Side-chain edits in a minibinder against a bacterial DUF3293 protein

The target is a bacterial DUF3293 domain-containing protein, modelled with the sequence: MNPVYFETHFKTPTYIKNWPNEFAIITAYATTGEVWTEERNNQADNNLKSELLKQSGWVERLIGYSPTTGHAEPGWATAISFDIACNIGQLFYQDAIYYVESNQLYVSFCDHRRFKVFVESFQARIESRL

The starting design is a minibinder of 78 residues: SSNGPNAIVDPDALLAVLAQLPLDVRAKIVVKYDEGTRPGPLTPAENAEFKAFLREILKDDAGKLTDEQKRQIESLIN

A model of the two together, with the target as the first chain:
Amino acid sequence: MNPVYFETHFKTPTYIKNWPNEFAIITAYATTGEVWTEERNNQADNNLKSELLKQSGWVERLIGYSPTTGHAEPGWATAISFDIACNIGQLFYQDAIYYVESNQLYVSFCDHRRFKVFVESFQARIESRL
Amino acid sequence: SSNGPNAIVDPDALLAVLAQLPLDVRAKIVVKYDEGTRPGPLTPAENAEFKAFLREILKDDAGKLTDEQKRQIESLIN
């Protein structure tokens, strides 16, 4: 797990007024330290969206970024259970996923460990202003 | 943990302690734990290495930790 996952902030292309009480944030882009073509990343991203839509009626675009480096990766916020989120993250070769419960942001390994580590309040990590 | 210096660190106890720690110390410990638990639970050798790492945290990051936070980390070791 890359320690940068503890510094990640989020932004949305559209305003989201009411966030679900529980939801996951998942990307299909290449994990930190790997480089994929734009085509491969886009195909994986489209496949992830399709999979999430099978699981949930609430799937929204979310961009994870480093406030330190400015590196940004598109992903999806989706109202699914933690266990399902870990399974999907693993299916898409992710080391970790984010999970939000009652405005608390966690990061967790995707594999059998299910090790949900507290990060910070989600509202402190979502860009709602400049 | 309260289970002694050779006991395998309980993941739930570790999560409870991590929630009390400064974020940068928390991140260091999680990164080390990930190394030891990939692909399975800590072996006795990996557990000893992880506990040695926690001892280094208590030494090197002492200035970032309260006395209570130090006691919480020690409970995972002893």
């Amino acid at each position: 797990m890359n320690p940068v996952y503890f510094e990640t902030h989020f932004k949305t292309p559209t305003y989201i007024k009411n966030w679900p009480n529980e939801f996951a944030i998942i990307t299909a882009y290449a994990t930190t330290g790997e480089v994929w073509t734009e085509e491969r990343n886009n195909q994986a991203d489209n496949n992830l969206k399709s999979e999430l839509l099978k699981q949930s009626g609430w799937v929204e675009r979310l961009i994870g970024y480093s406030p330190t480096t400015g590196h940004a990766e598109p992903g999806w916020a989706t109202a699914i259970s933690f266990d399902i989120a870990c399974n999907i993250g693993q299916l898409f070769y992710q080391d970790a996923i984010y999970y939000v419960e009652s405005n608390q942001l966690y990061v967790s390994f995707c594999d059998h460990r299910r090790f949900k580590v507290f990060v910070e309040s989600f509202q402190a990590r979502i860009e709602s202003r400049l | 943990s309260s289970n002694g210096p050779n006991a395998i660190v309980d993941p739930d106890a570790l999560l409870a302690v991590l929630a009390q720690l400064p974020l940068d110390v928390r991140a260091k410990i999680v990164v080390k734990y990930d190394e030891g638990t990939r692909p399975g639970p800590l072996t006795p050798a990996e557990n000893a290495e992880f506990k040695a790492f926690l001892r280094e945290i208590l030494k090197d990051d002492a200035g970032k930790l309260t006395d209570e936070q130090k006691r919480q980390i020690e409970s995972l070791i002893n």

All structures and changes in binding described here are computed predictions, and none has been checked by experiment.

The first mutant combines L15A in helix 1 with Y33F in helix 2, and its predicted affinity is higher than that of the starting design. Binder Leu15 lies against target Phe115 and Val117. The smaller alanine keeps only Phe115, while binder Leu18 now reaches Val117. Without its hydroxyl, the ring at position 33 meets target Phe109 as well as Phe115. The helices may fit this nonpolar patch more closely, although neither edit can be credited alone. Both are carried forward in the working design.

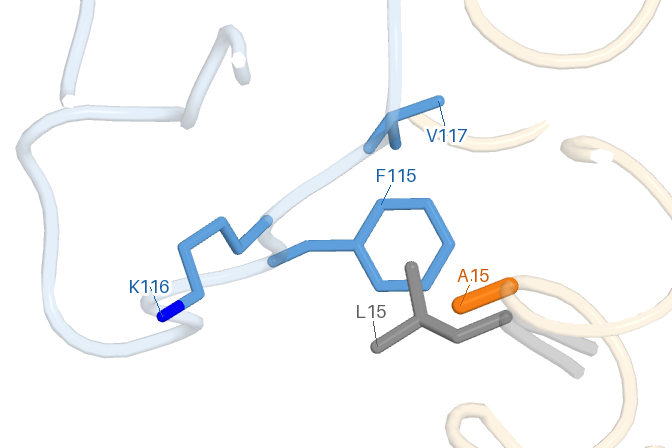
L15A, with the old side chain in gray, the new one in orange, and target Phe115, Lys116 and Val117 in blue. Only one of the repeated predictions is pictured each time, with dashes for its possible hydrogen bonds; a bond that most other predictions lack is treated as absent in the text.

A19I together with R26Q scores far below the working design. Binder Ala19 touches target Phe118, while Arg26 rests on target Phe6 and Val117 and hydrogen bonds to the backbone of Phe118 and Val119. The mutant cannot be placed reliably, so its new contacts are unknown. Glutamine may be too short to replace arginine, or isoleucine too bulky to replace alanine.

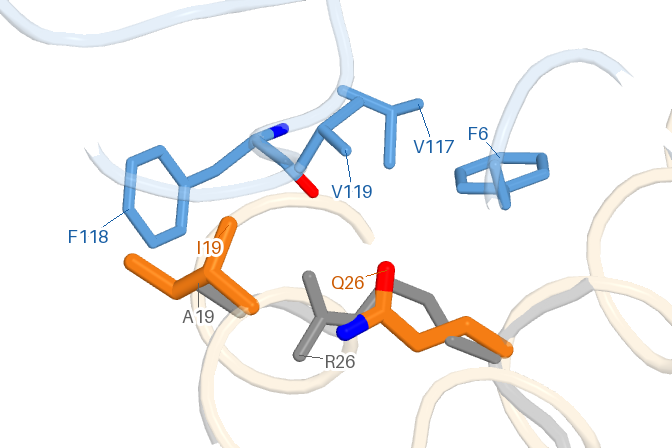
A19I and R26Q, superimposed on the earlier pose, with target Phe6, Val117, Phe118 and Val119.

R38Y, in helix 2, is predicted to be very harmful. Binder Arg38 sits near the like charge of target Arg113, so a neutral residue might seem attractive, yet the tyrosine mutant has no dependable binding mode. A rigid ring may suit this polar spot less well than a flexible chain.

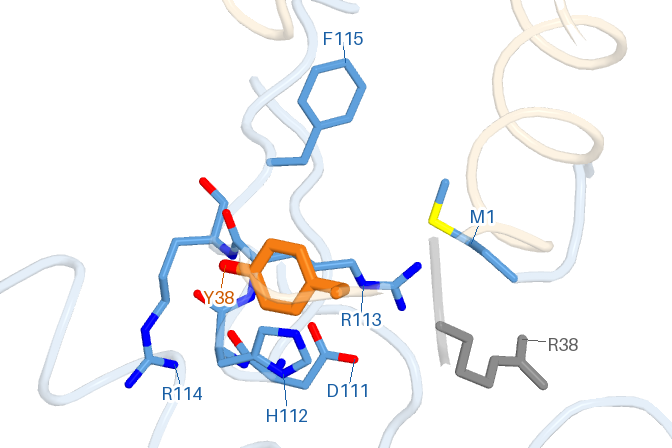
R38Y on the earlier pose, with target Met1 and the stretch from Asp111 to Phe115.

Pairing R26Q with A27D gives a mutant that comes out far behind in the prediction. Binder Arg26 and Ala27 both lie against target Phe6, and once they are replaced the model finds no convincing complex. Aspartate would bring a negative charge to an aromatic surface, and glutamine may forfeit the arginine's hydrogen bonds to the target backbone. These effects cannot be separated.

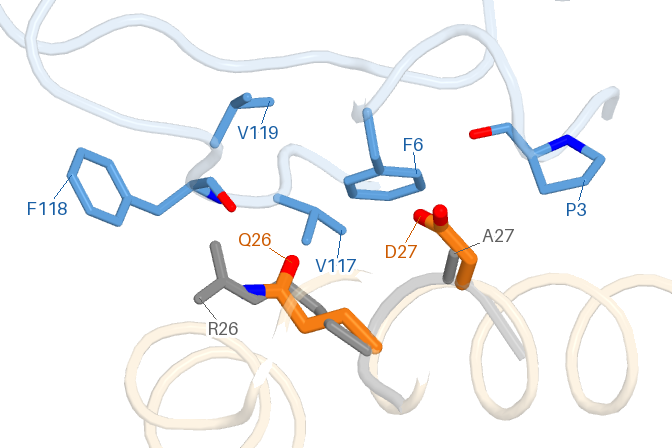
R26Q and A27D on the earlier pose, with target Pro3, Phe6 and Val117 to Val119.

With V31M and R38Q, the modelled interface deteriorates sharply. Binder Val31 normally touches target Pro3, and Arg38 neighbours target Arg113, but the mutant's placement is uncertain. Methionine may be too long for the space beside the proline, and any relief of repulsion by glutamine does not rescue the pair.

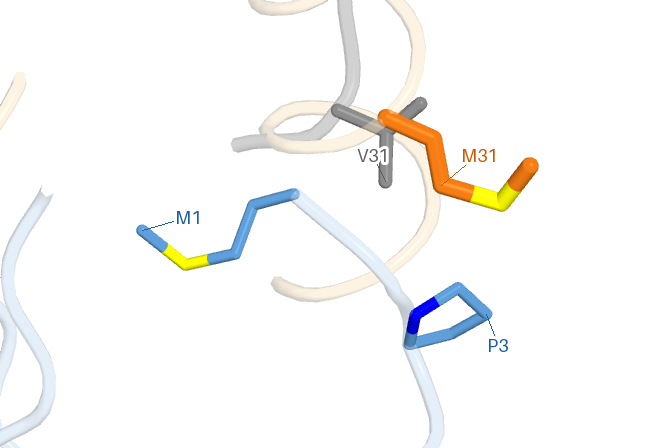
V31M beside target Met1 and Pro3.

Predicted affinity is much lower for A27G combined with D34E. Binder Ala27 contacts target Phe6. Binder Asp34 lies against target Met1 and Phe109, hydrogen bonds to the Met1 backbone, and holds Arg113 through a salt bridge and a backbone hydrogen bond. No trustworthy arrangement emerges for the mutant. Glutamate keeps the charge, but its extra length could disturb this network, while glycine removes a methyl group and tends to loosen helices.

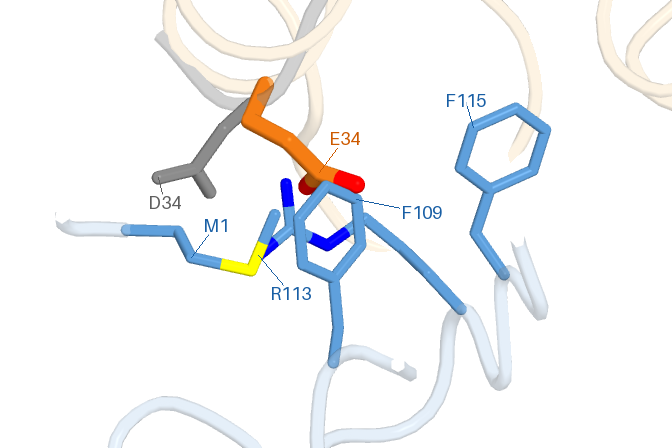
D34E on the earlier pose, among target Met1, Phe109, Arg113 and Phe115.

With R38K, the modelled interface improves. Where the binder's arginine only brings a like charge close to target Arg113, lysine lies along that residue and forms a salt bridge with target Asp95. The charge is unchanged, so the benefit probably comes from how the slimmer side chain positions it. R38K joins L15A and Y33F in the working design.

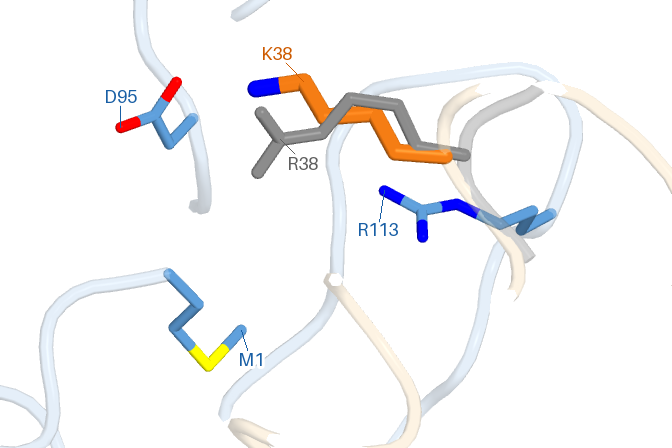
R38K with target Met1, Asp95 and Arg113.

S1N, at the binder's amino terminus, is predicted to be harmless, scoring about level with the working design. Neither serine nor asparagine makes a lasting contact with the target. The salt bridge from binder Lys38 to target Asp95 is absent in this model, which suggests that the bridge alone may not explain the advantage of lysine. The edit is not kept.

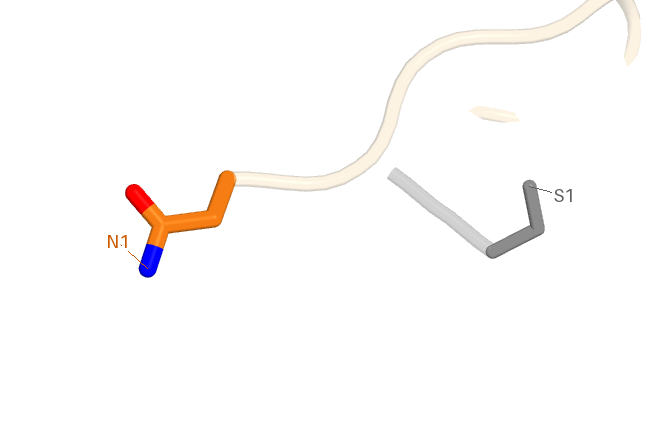
S1N, with the old binder superimposed on the new pose and no target residue near enough to draw.

The loop edit P41E scores far below the working design. Binder Pro41 has no persistent contact with the target, yet the glutamate mutant cannot be positioned with any certainty. The contacts do not explain this result, though proline may help to shape the loop after helix 2.

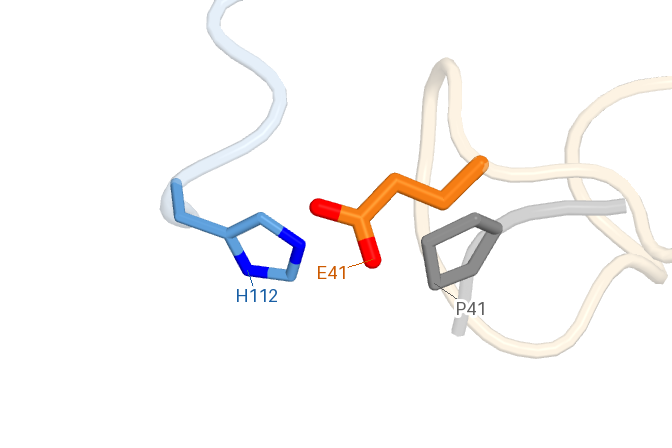
P41E on the earlier pose, with target His112.

E74R, in helix 4, leaves predicted affinity about unchanged. Binder position 74 does not steadily engage the target with either side chain, which probably explains why it tolerates a reversal of charge. The working design retains glutamate.

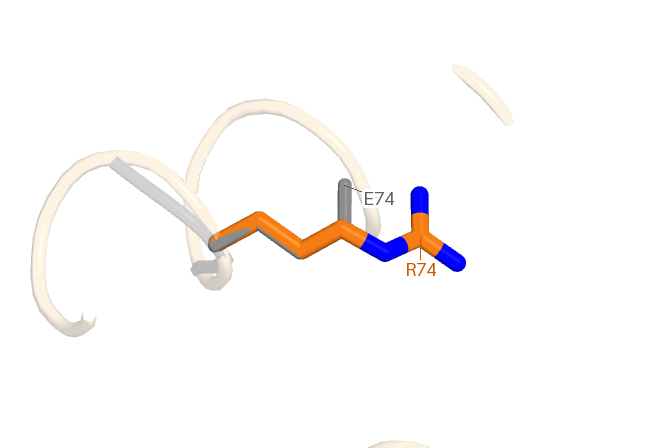
E74R, with no target residue close enough to be shown.

The mutant carrying A19S and R26Y falls far behind in the prediction. The contact of binder Ala19 with target Phe118, and the bonds from binder Arg26 to the same strand, give way to an unresolved complex. Tyrosine offers nonpolar surface but cannot donate hydrogen bonds in the way a guanidinium group does, and serine makes a small nonpolar contact more polar. Either could contribute.

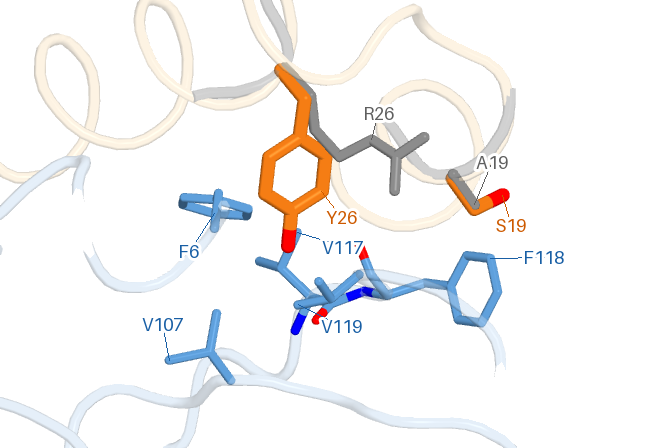
A19S and R26Y on the earlier pose, with target Phe6, Val107 and Val117 to Val119.

L18K, in helix 1, is predicted to be severely harmful. Binder Leu18 nestles against target Phe115 and Val117, whereas the lysine mutant settles into no credible orientation. The likely reason is the cost of bringing a charge into a hydrophobic contact.

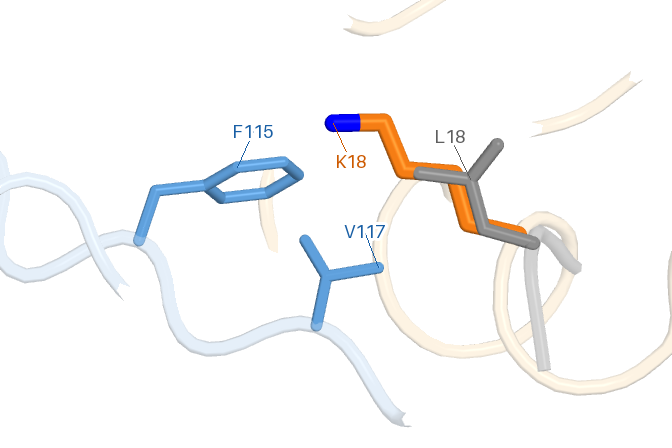
L18K on the earlier pose, beside target Phe115 and Val117.

When L18Q is combined with L23K, predicted affinity is again much lower. Binder Leu18 covers target Phe115 and Val117, and Leu23 in helix 2 covers target Phe6. The mutant's contacts cannot be assigned, but the result is consistent with a need for nonpolar side chains at one or both positions.

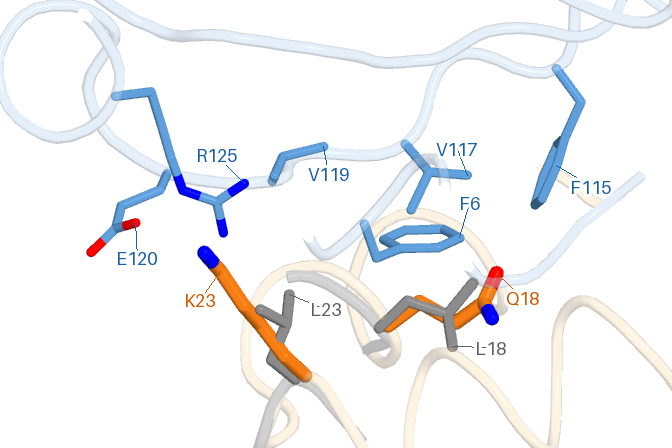
L18Q and L23K on the earlier pose, with target residues including Phe6, Phe115, Val117 and Arg125.

L23W on its own scores far below the working design. Here the complex remains defined, and the binder's tryptophan keeps the leucine's contact with target Phe6 while also reaching Glu7. Touching more of the target is therefore no guarantee of a better design, and the large indole may fit awkwardly.

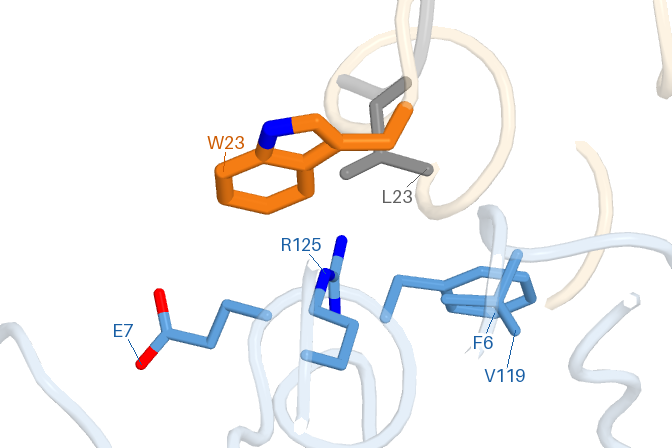
L23W with target Phe6, Glu7, Val119 and Arg125.

Under T37R, in helix 2, the modelled interface deteriorates greatly. Binder Thr37 hydrogen bonds to target Arg113, and with arginine in its place the binding mode becomes uncertain. A long, positive side chain would plausibly both lose that bond and repel its former partner.

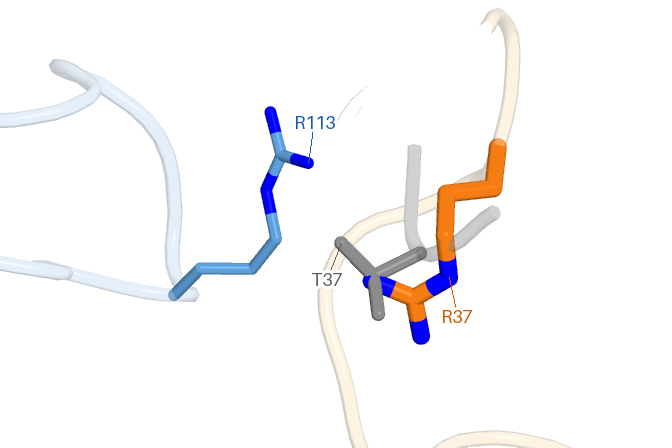
T37R on the earlier pose, beside target Arg113.

F33Y with K38W comes out far behind in the prediction. In the working design, binder Phe33 touches target Phe115, and Lys38 meets target Asp95 and Arg113. The mutant yields no reliable complex. Tryptophan is bulky and cannot form a salt bridge, and the result echoes that of R38Y, but the restored hydroxyl at position 33 may share the blame.

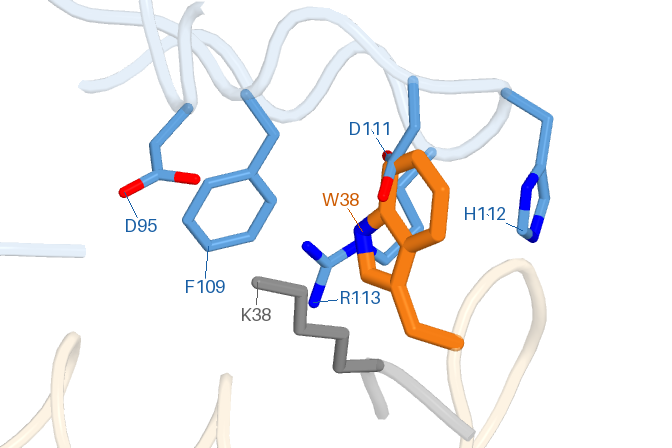
K38W on the earlier pose, with target Asp95, Phe109 and Asp111 to Arg113.

A19V lowers predicted affinity, plainly but not drastically. Like the binder's alanine, valine contacts target Phe118, so no partner is lost. Its branched side chain may crowd the ring or sit less comfortably in helix 1. Alanine stays.

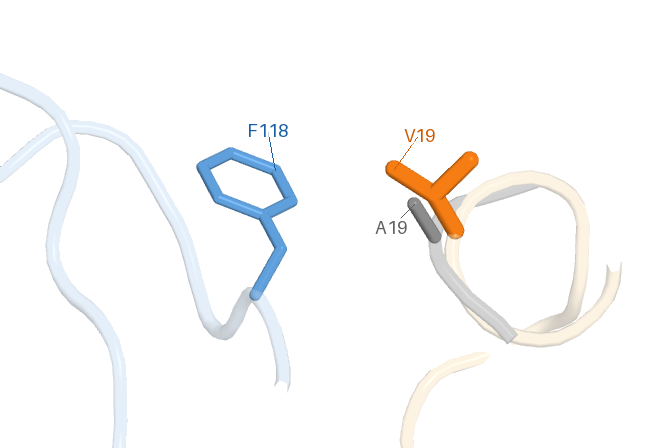
A19V beside target Phe118.

The best design overall carries L15A, Y33F and R38K. It scores far above the starting design, and its interface is predicted with confidence. Its sequence is: SSNGPNAIVDPDALAAVLAQLPLDVRAKIVVKFDEGTKPGPLTPAENAEFKAFLREILKDDAGKLTDEQKRQIESLIN

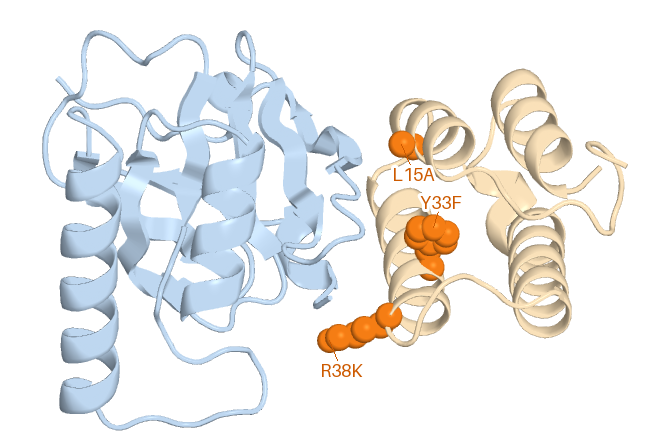
The final complex, with the target in pale blue, the binder in pale orange, and side chains that differ from the start as orange spheres.

The predictions favor a binder that covers the target's hydrophobic surface with closely sized nonpolar side chains from two helices. On helix 1, Pro11, Leu14, Ala15 and Leu18 gather around target Phe115, with Leu18 extending to Val117, while a small Ala19 meets target Phe118. On helix 2, Leu23, Ala27 and Val30 cover target Phe6, Val30 also reaches target Phe109 and Val117, Val31 meets target Pro3, and Phe33 adds to the cover of Phe115. The benefit of Ala15 and Phe33 is shown only as a pair, and positions 11, 14 and 30 are untested.

Among the binder's polar residues, the models favor arginine at 26 to bond with the backbone of target Phe118 and Val119, and aspartate at 34 to engage target Met1 and Arg113, although neither position is edited alone. They also prefer a small hydrogen-bonding threonine at 37 and a flexible lysine at 38, near target Arg113 and Asp95. They argue against charge at binder position 18, added bulk at 19 or 23, arginine at 37 and an aromatic ring at 38, and they favor keeping Pro41 even though it has no steady partner on the target.